A tryptophan in a surface loop is the landmark of this site on a DUF192 domain-containing protein from Bacteria candidate phyla. The binder is a 118-residue nanobody. All structures and outcomes here are model predictions, and none comes from an experiment.

Target sequence: MATALAFWGHTFIPATPAVDIGRVHIPVEIARDDASLQKGLSGRVSLDPEKGMLFVFPKPDIYPFWMPDMYFPIDIIWINSGYVVDITADVPNDFDPHNPKFYAPKTPVQYVLEVNAGFARTQNINIGDKAVLRI

Starting nanobody: EVQLVESGGGLVQPGGSLRLSCTASGMISSINLMGWYRQAPGNQRELAATIQSNGDTEYADSVKGRFTISRDKNTVYLQMNSLKPEDTAVYYCHLGIGLSPGLGEQYWGQGTQVTVSS

The two are predicted to dock like this:
């Protein structure tokens, strides 16, 4: 509640960014600039079980991700044109520098949502689900 | 400056075979992902096959058992057997490289046409 922004002479409290997938409301941190897109969730000890990180790209493309310096496993939910188009579940955090893996979607995406591993299964998130961005 | 040079496309009859190749040049990290995505007219690009620097492969269901991806360092090959008219597309070489945690850099080839028709 601490931050208020004045805009056009009004006090403005920004809504927390989120992604709604069906009935599931997922508060997110936004990665949009070059630095945050590169950093992602690397180096973090944990992610709040109900939160995610949303990567926002300027155009749909096949964005390869790799996971050095991760301390917890994740699900990658690939989003384009208002829908979940691909899911990479249970990406392990046991990165091996001698056997690194990249993760990429099967079709172009403009948005990538990273959440804790198992979230998509537990919340019954599936390919084809409508994804509404509150950003 | 990373560049991808593709070759091997062409016209074949159904049941025929083609072998695509793609060589990446420039400053390429040893940790990378190479592969082929294809685009038929009116469609978006879609996975055909990828291969990790460690040799692990992934295939689209529609090509499994007919296509084989392989690599020799920074050159990737796609052996396409038992070709069908629905395999007709422009095939694009794709390279992902791991420069920083999370998001990799990516590069596309110019594409090579594969046409399967009787």
């Amino acid at each position: 509640m601490a931050t208020a922004l004045a805009f056009w002479g009004h006090t403005f409290i920004p809504a927390t960014p989120a992604v709604d997938i069906g009935r599931v409301h997922i508060p997110v941190e936004i990665a949009r600039d070059d630095a945050s897109l590169q950093k992602g969730l690397s180096g973090r000890v944990s992610l709040d079980p109900e939160k995610g990180m949303l990567f926002v790209f300027p155009k749909p493309d096949i964005y390869p991700f790799w996971m050095p310096d991760m301390y917890f496993p994740i699900d990658i939910i690939w989003i384009n044109s208002g829908y979940v188009v691909d899911i990479t579940a249970d990406v392990p955090n046991d990165f091996d520098p001698h056997n690194p893996k990249f993760y990429a979607p099967k079709t172009p995406v403009q948005y990538v949502l990273e959440v804790n591993a198992g979230f998509a299964r537990t919340q019954n998130i599936n390919i084809g689900d409508k994804a509404v961005l509150r950003i | 400056e990373v560049q991808l040079v593709e070759s091997g496309g062409g016209l074949v009859q159904p049941g025929g075979s083609l072998r695509l190749s793609c060589t990446a040049s420039g400053m390429i990290s040893s940790i990378n992902l190479m592969g082929w995505y294809r685009q038929a007219p009116g469609n978006q690009r879609e996975l055909a096959a990828t291969i990790q620097s460690n040799g692990d492969t992934e295939y689209a269901d529609s090509v499994k058992g007919r296509f084989t991806i392989s690599r020799d360092k920074n050159t990737v090959y796609l052996q396409m057997n038992s070709l069908k008219p629905e395999d007709t597309a422009v095939y694009y070489c794709h390279l992902g490289i791991g420069l920083s945690p999370g998001l990799g850099e990516q590069y596309w080839g110019q594409g090579t046409q594969v046409t399967v028709s009787s």

Numbering runs sequentially along each chain, without an antibody scheme. At the start, the nanobody's CDR3 hydrogen-bonds through its backbone to that tryptophan, target W66, and to target P64. CDR1 and CDR2 meet the target loop from N99 to F102, while the framework rests against target I62 and P105 to P108.

All mutations are in the binder. Each mutant is compared with the parent sequence, the best design so far, and its mutations are carried forward only if it improves on that parent.

## Mutant 1

In short, H94→K with S100→D likely gives worse binding. In CDR3, K94 keeps the histidine's packing and hydrogen bond with target I62. D100 keeps its backbone bond to target W66 and adds one to Q38. These contacts do not explain the decline.

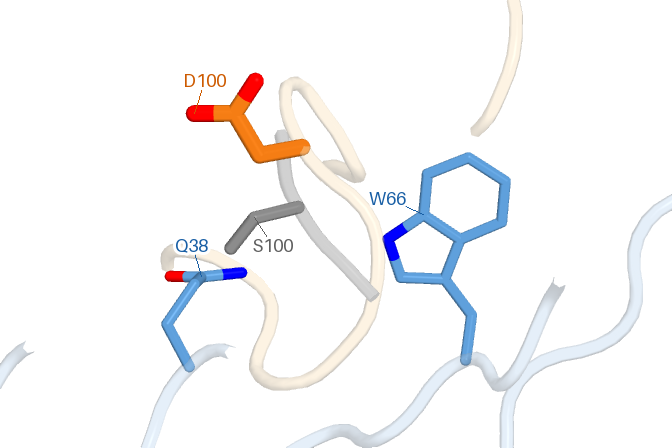
S100→D beside target Q38 and W66, with the old side chain gray, the new one orange and target residues blue. Throughout, dashed lines are the polar contacts of just the one model drawn; a bond that most other predictions lack is treated as absent in the text.

## Mutant 2

Against the parent sequence, G96→D with E105→D sharply lowers predicted affinity. Both CDR3 positions originally graze target P64, and G96 also lies near target F102. The mutant cannot be placed reliably, so its contacts are unknown. A carboxylate at 96 may be poorly accommodated beside these nonpolar rings.

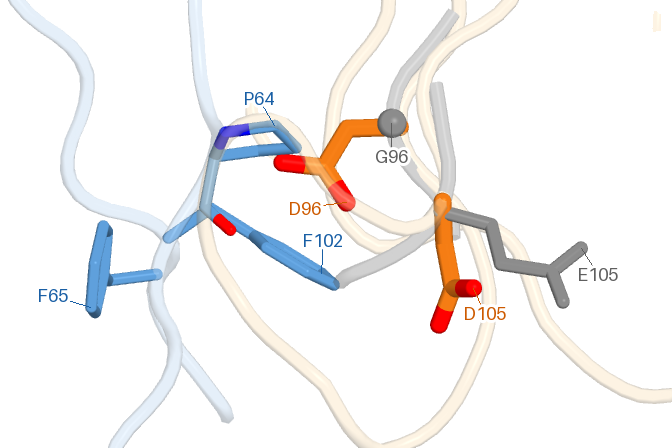
G96→D and E105→D, laid onto the parent's pose, near target P64, F65 and F102.

## Mutant 3

Under G96→P and I97→R, the modelled interface becomes much weaker. P96 packs against target P64 and F102, while R97, like the isoleucine, only brushes F102. In CDR1, I31 loses target W66, P100 and F102, and N32 takes over the last two. Proline's restricted backbone may force this rearrangement, though the arginine could contribute.

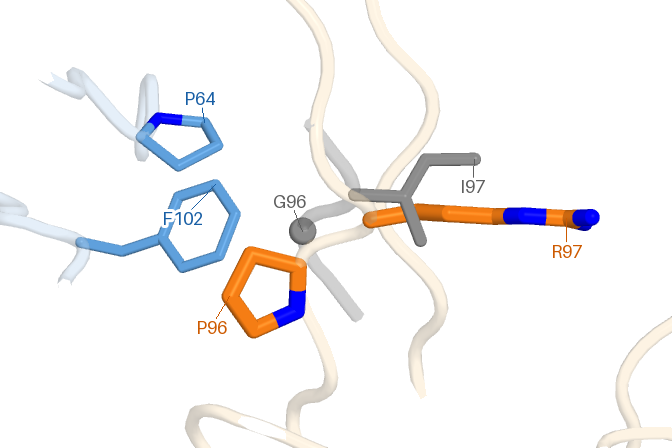
G96→P and I97→R beside target P64 and F102.

## Mutant 4

For I31→F with G98→Y, the prediction is essentially unchanged binding. Y98 in CDR3 covers target W66 and F102, which glycine hardly reaches. F31 gives up those same rings, keeping target P100 and adding H98. The exchange may simply balance out.

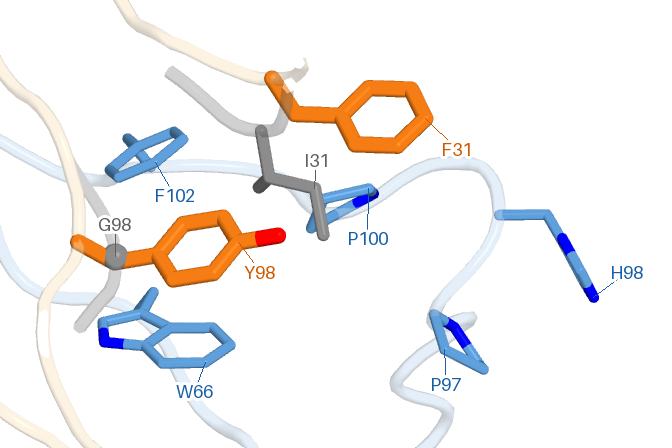
I31→F and G98→Y among target W66, H98, P100 and F102.

## Mutant 5

Relative to the parent sequence, I31→L, G102→W and G104→F greatly reduce computed affinity. L31 retains only target P100. W102 and F104 lie against target K39 and P64, but the glycines' backbone bonds to W66 and P64 disappear. Binder L103 also loses target L37 and F57. The bulky rings probably displace CDR3.

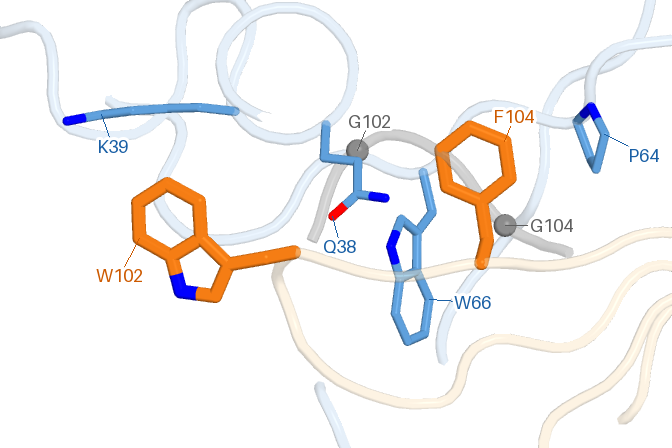
G102→W and G104→F, with the parent laid onto the new pose, near target Q38, K39, P64 and W66.

## Mutant 6

With N32→Y, E58→Q and S100→Y, the predicted interface is neither stronger nor weaker. Position 32 stays at the fringe of target F102. Q58 in CDR2 gives up the salt bridge to target K106, and the backbone bond at 100 moves from target W66 to Q38. That salt bridge appears dispensable in this combination.

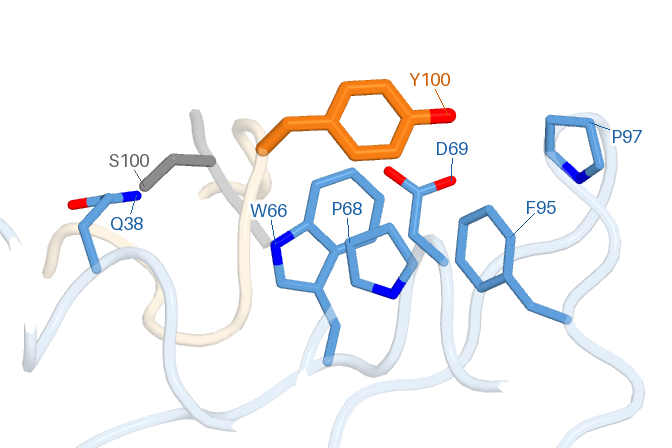
S100→Y near target Q38, W66 and P68.

## Mutant 7

L33→G with E105→V likely means worse binding. Removing the CDR1 leucine side chain largely ends its packing on target F102, while position 105 remains marginal to target P64. Lost nonpolar contact is a plausible cause, although the valine's effect is not separated from it.

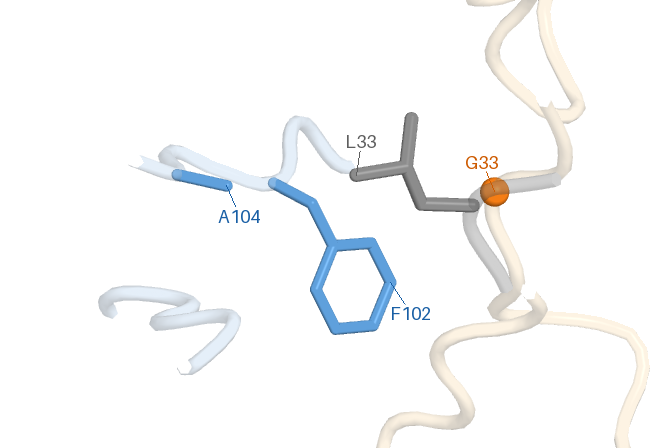
L33→G beside target F102 and A104.

## Mutant 8

Compared with the parent sequence, N54→D, G96→A and G98→P raise predicted affinity. D54 in CDR2 keeps the hydrogen bond to target N99 and adds a salt bridge to K101. Where the glycines made little contact, A96 packs on target P64 and F102, and P98 on W66 and F102.

Binder I31 and Q52 lose some packing, but charge pairing and a stiffer, better-fitting CDR3 may outweigh that. All three mutations are carried forward.

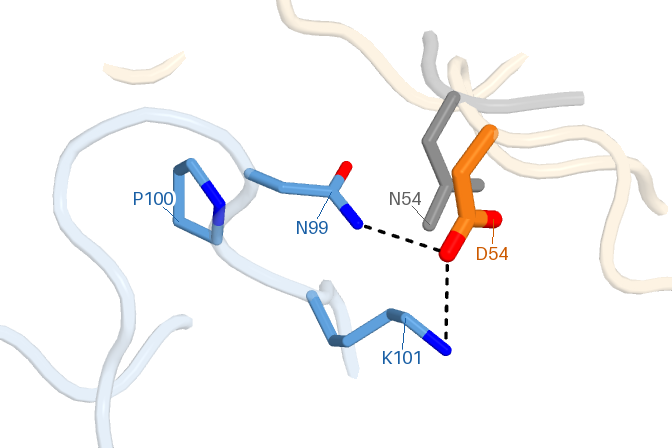
N54→D beside target N99, P100 and K101.

## Mutant 9

Under D56→F and Q106→D, the computed interface weakens greatly. F56 in CDR2 cannot keep the aspartate's salt bridge to target K101. In CDR3, D106 loses the glutamine's hydrogen bonds to target D61 and I62 and places a negative charge near D61. Repulsion probably compounds the lost bonds.

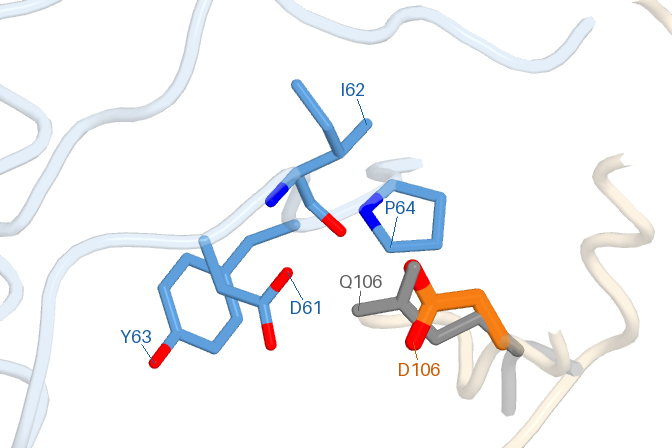
Q106→D beside target D61, I62, Y63 and P64.

## Mutant 10

The outlook for I97→E with G102→R is better predicted binding. Position 97 still only skims target F102. R102 keeps the glycine's backbone bond to target W66, adds one to Q38, packs against K39, S42, F65 and M70, and forms a salt bridge with E114.

A long, flexible side chain with a positive tip seems well suited to reaching past nonpolar groups to this glutamate. Both mutations enter the parent sequence.

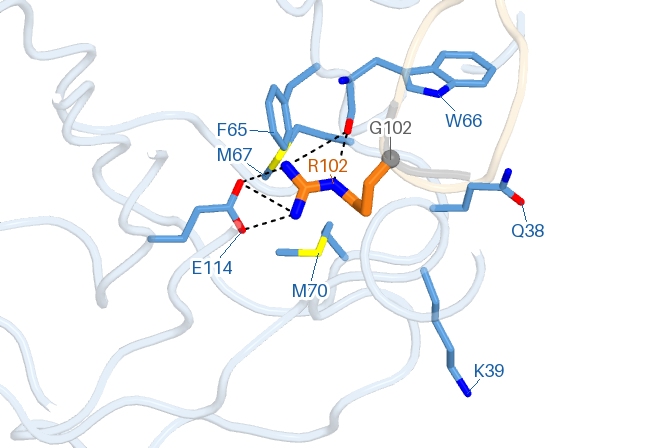
G102→R among target Q38, K39, F65, W66, M70 and E114.

## Mutant 11

Against the parent sequence, L33→A with G104→A leaves predicted affinity about level. A33 still contacts target F102. A104 preserves the backbone bond to target P64 and adds packing on P64 and F102. A methyl group appears to be tolerated at both positions.

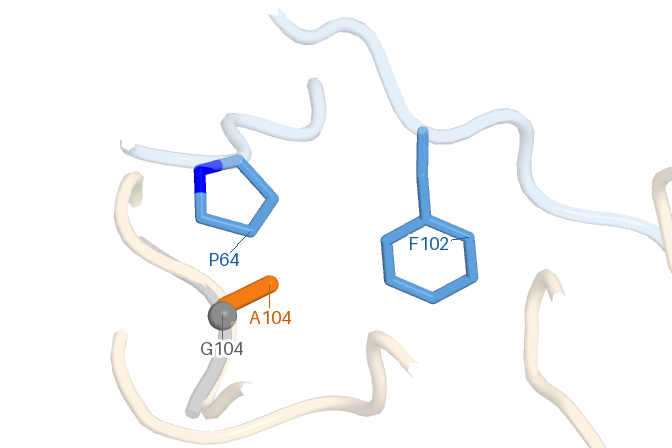
G104→A beside target P64 and F102.

## Mutant 12

With L99→S and P101→G, the modelled interface becomes stronger. In CDR3, L99 has no lasting target contact, and S99 only approaches target Q38 and W66. G101 forms a backbone bond to W66 as binder S100 loses its own, and R102 gains contact with target Q38.

Glycine offers flexibility and an amide hydrogen that proline lacks, which may help the loop settle. Both mutations are kept.

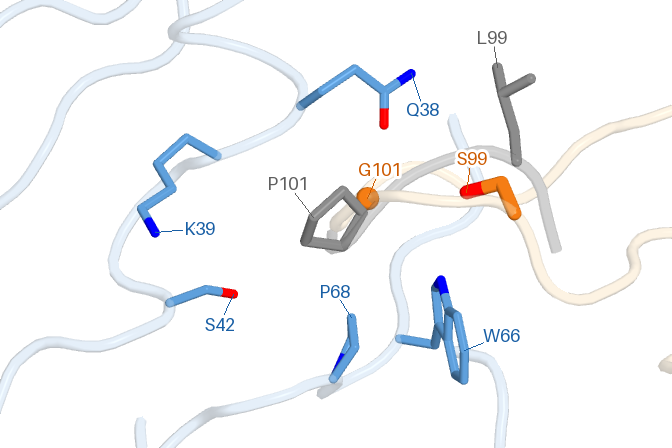
P101→G and L99→S near target Q38, K39, S42, W66 and P68.

## Mutant 13

D56→S with G104→S likely makes no real difference to binding. S56 loses the salt bridge to target K101. S104 keeps the backbone bond to target P64 and packs against it, while binder S99 gains a bond to target W66. This suggests that the large decline in mutant 9 involves more than the lost salt bridge.

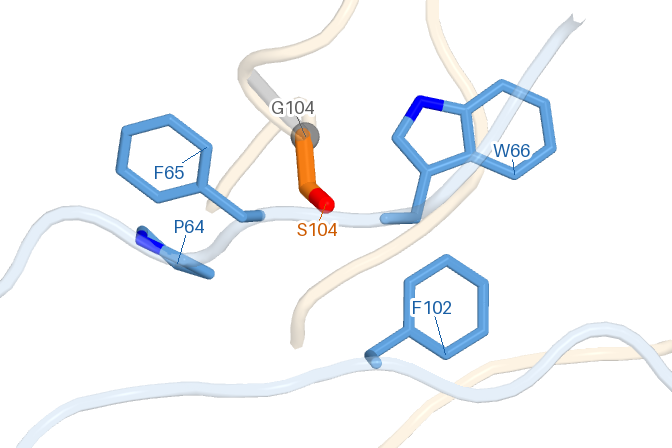
G104→S beside target P64, F65, W66 and F102.

## Mutant 14

Relative to the parent sequence, I31→L with L33→I holds computed affinity near baseline. Position 31 keeps target P100 and trades N99 for H98, while I33 still packs on target F102. Framework Y37 loses its bond to target P105. These similarly sized aliphatic side chains seem interchangeable here.

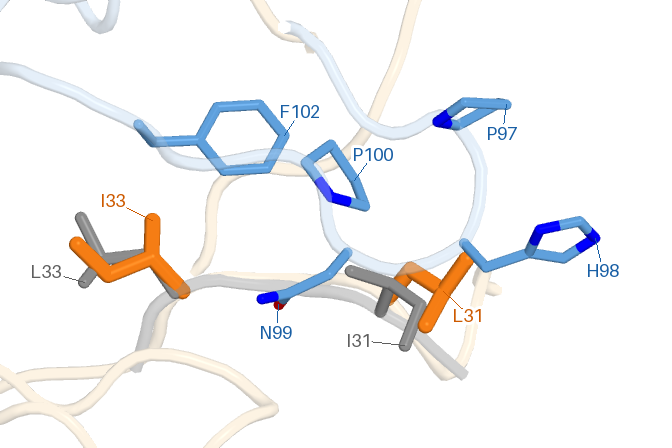
I31→L and L33→I near target H98, N99, P100 and F102.

## Mutant 15

Under I31→P and S53→A, the predicted interface stays about as strong. P31 retains target P100 but not N99, and A53 in CDR2 loses the serine's faint contact with N99. Both contacts with N99 appear peripheral.

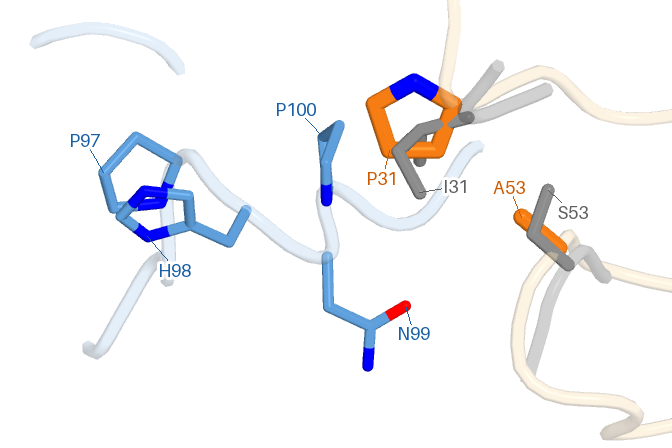
I31→P and S53→A near target H98, N99 and P100.

## Mutant 16

For G101→R, R102→S and L103→R, the prediction is worse binding. R101 loses the backbone bond to target W66. S102 gives up the salt bridge to target E114 and nearly all other contact. R103 keeps much of the leucine's packing and bonds to target Q38, K39, S42 and W66, but binder G104 loses its bond to target P64. Arginines at neighboring positions apparently cannot replace R102.

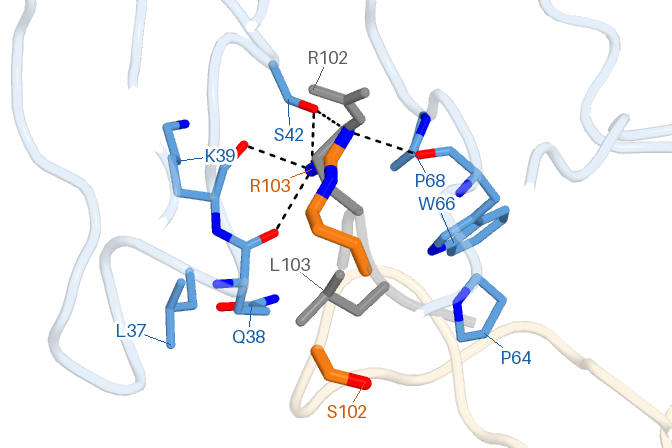
L103→R and R102→S among target L37, Q38, K39, S42, P64 and W66.

## Mutant 17

Compared with the parent sequence, N32→Y with S99→R keeps predicted affinity roughly constant. Before and after, position 32 only grazes target F102, and position 99 target Q38 and W66. A hydrogen bond to target N99 shifts from binder D54 to S53. Neither larger side chain finds a firm partner.

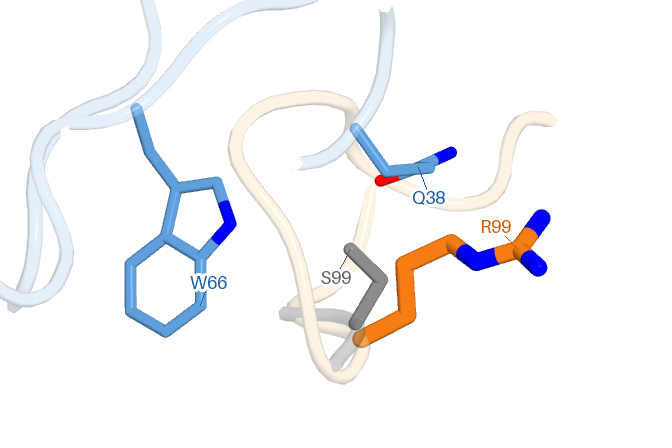
S99→R near target Q38 and W66.

## Mutant 18

With D54→N, P98→Y and R102→A, the modelled interface becomes far weaker. N54 loses the salt bridge to target K101, and Y98 keeps target W66 but loses F102. A102 retains its backbone bonds but loses the salt bridge to target E114 and the packing on Q38, F65 and M70. Backbone bonds alone seem insufficient, though the three effects cannot be separated.

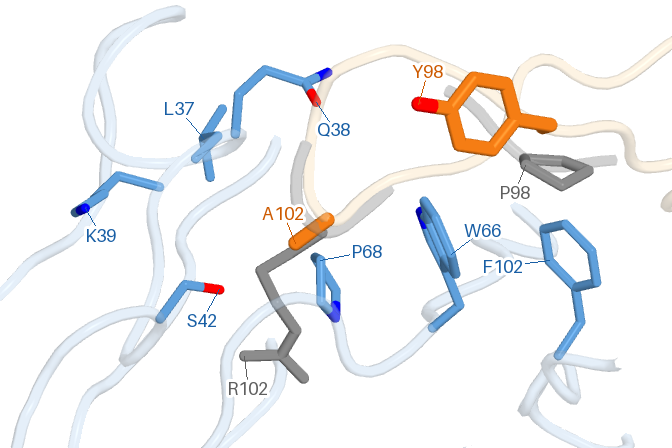
R102→A and P98→Y near target Q38, K39, W66, P68 and F102.

## The resulting design

The best design is mutant 12, which carries N54→D, G96→A, I97→E, G98→P, L99→S, P101→G and G102→R. It is predicted to bind far better than the starting nanobody, and its interface is modelled with confidence.

Final sequence: EVQLVESGGGLVQPGGSLRLSCTASGMISSINLMGWYRQAPGNQRELAATIQSDGDTEYADSVKGRFTISRDKNTVYLQMNSLKPEDTAVYYCHLAEPSSGRLGEQYWGQGTQVTVSS

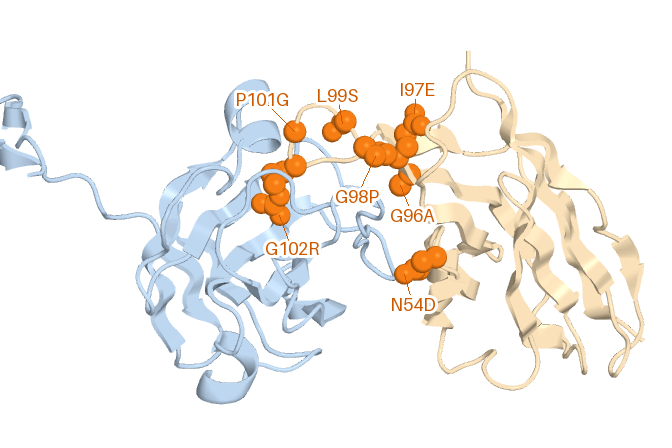
The whole final complex, with the target pale blue, the binder pale orange and side chains that differ from the start as orange spheres.

## What the target wants

The predictions favor a CDR3 whose backbone, from 101 to 104, bonds to target Q38, P64 and W66. Within it, they favor glycine at 101, arginine at 102 to reach target E114, leucine at 103 against target L37, F57 and F65, and a small residue at 104. Alanine at 96 and proline at 98 supply compact packing on target P64, W66 and F102. Because mutations come in groups, these individual preferences are inferences.

Around this core, the models favor aspartate at 54 facing target K101, neutral glutamine at 106 near target D61, and a nonpolar side chain at 33 against target F102. Framework Y37, Q44, L47 and W108 hold the other flank and are not varied. Binder positions 31, 32, 53 and 99 appear tolerant, and the salt bridges from 56 and 58 can each be lost in some combinations.

The features to avoid, judging by the mutants with weaker predicted binding, are bulky aromatics at 102 and 104, shortening R102, aspartate or proline at 96, glycine at 33, and a negative charge at 106.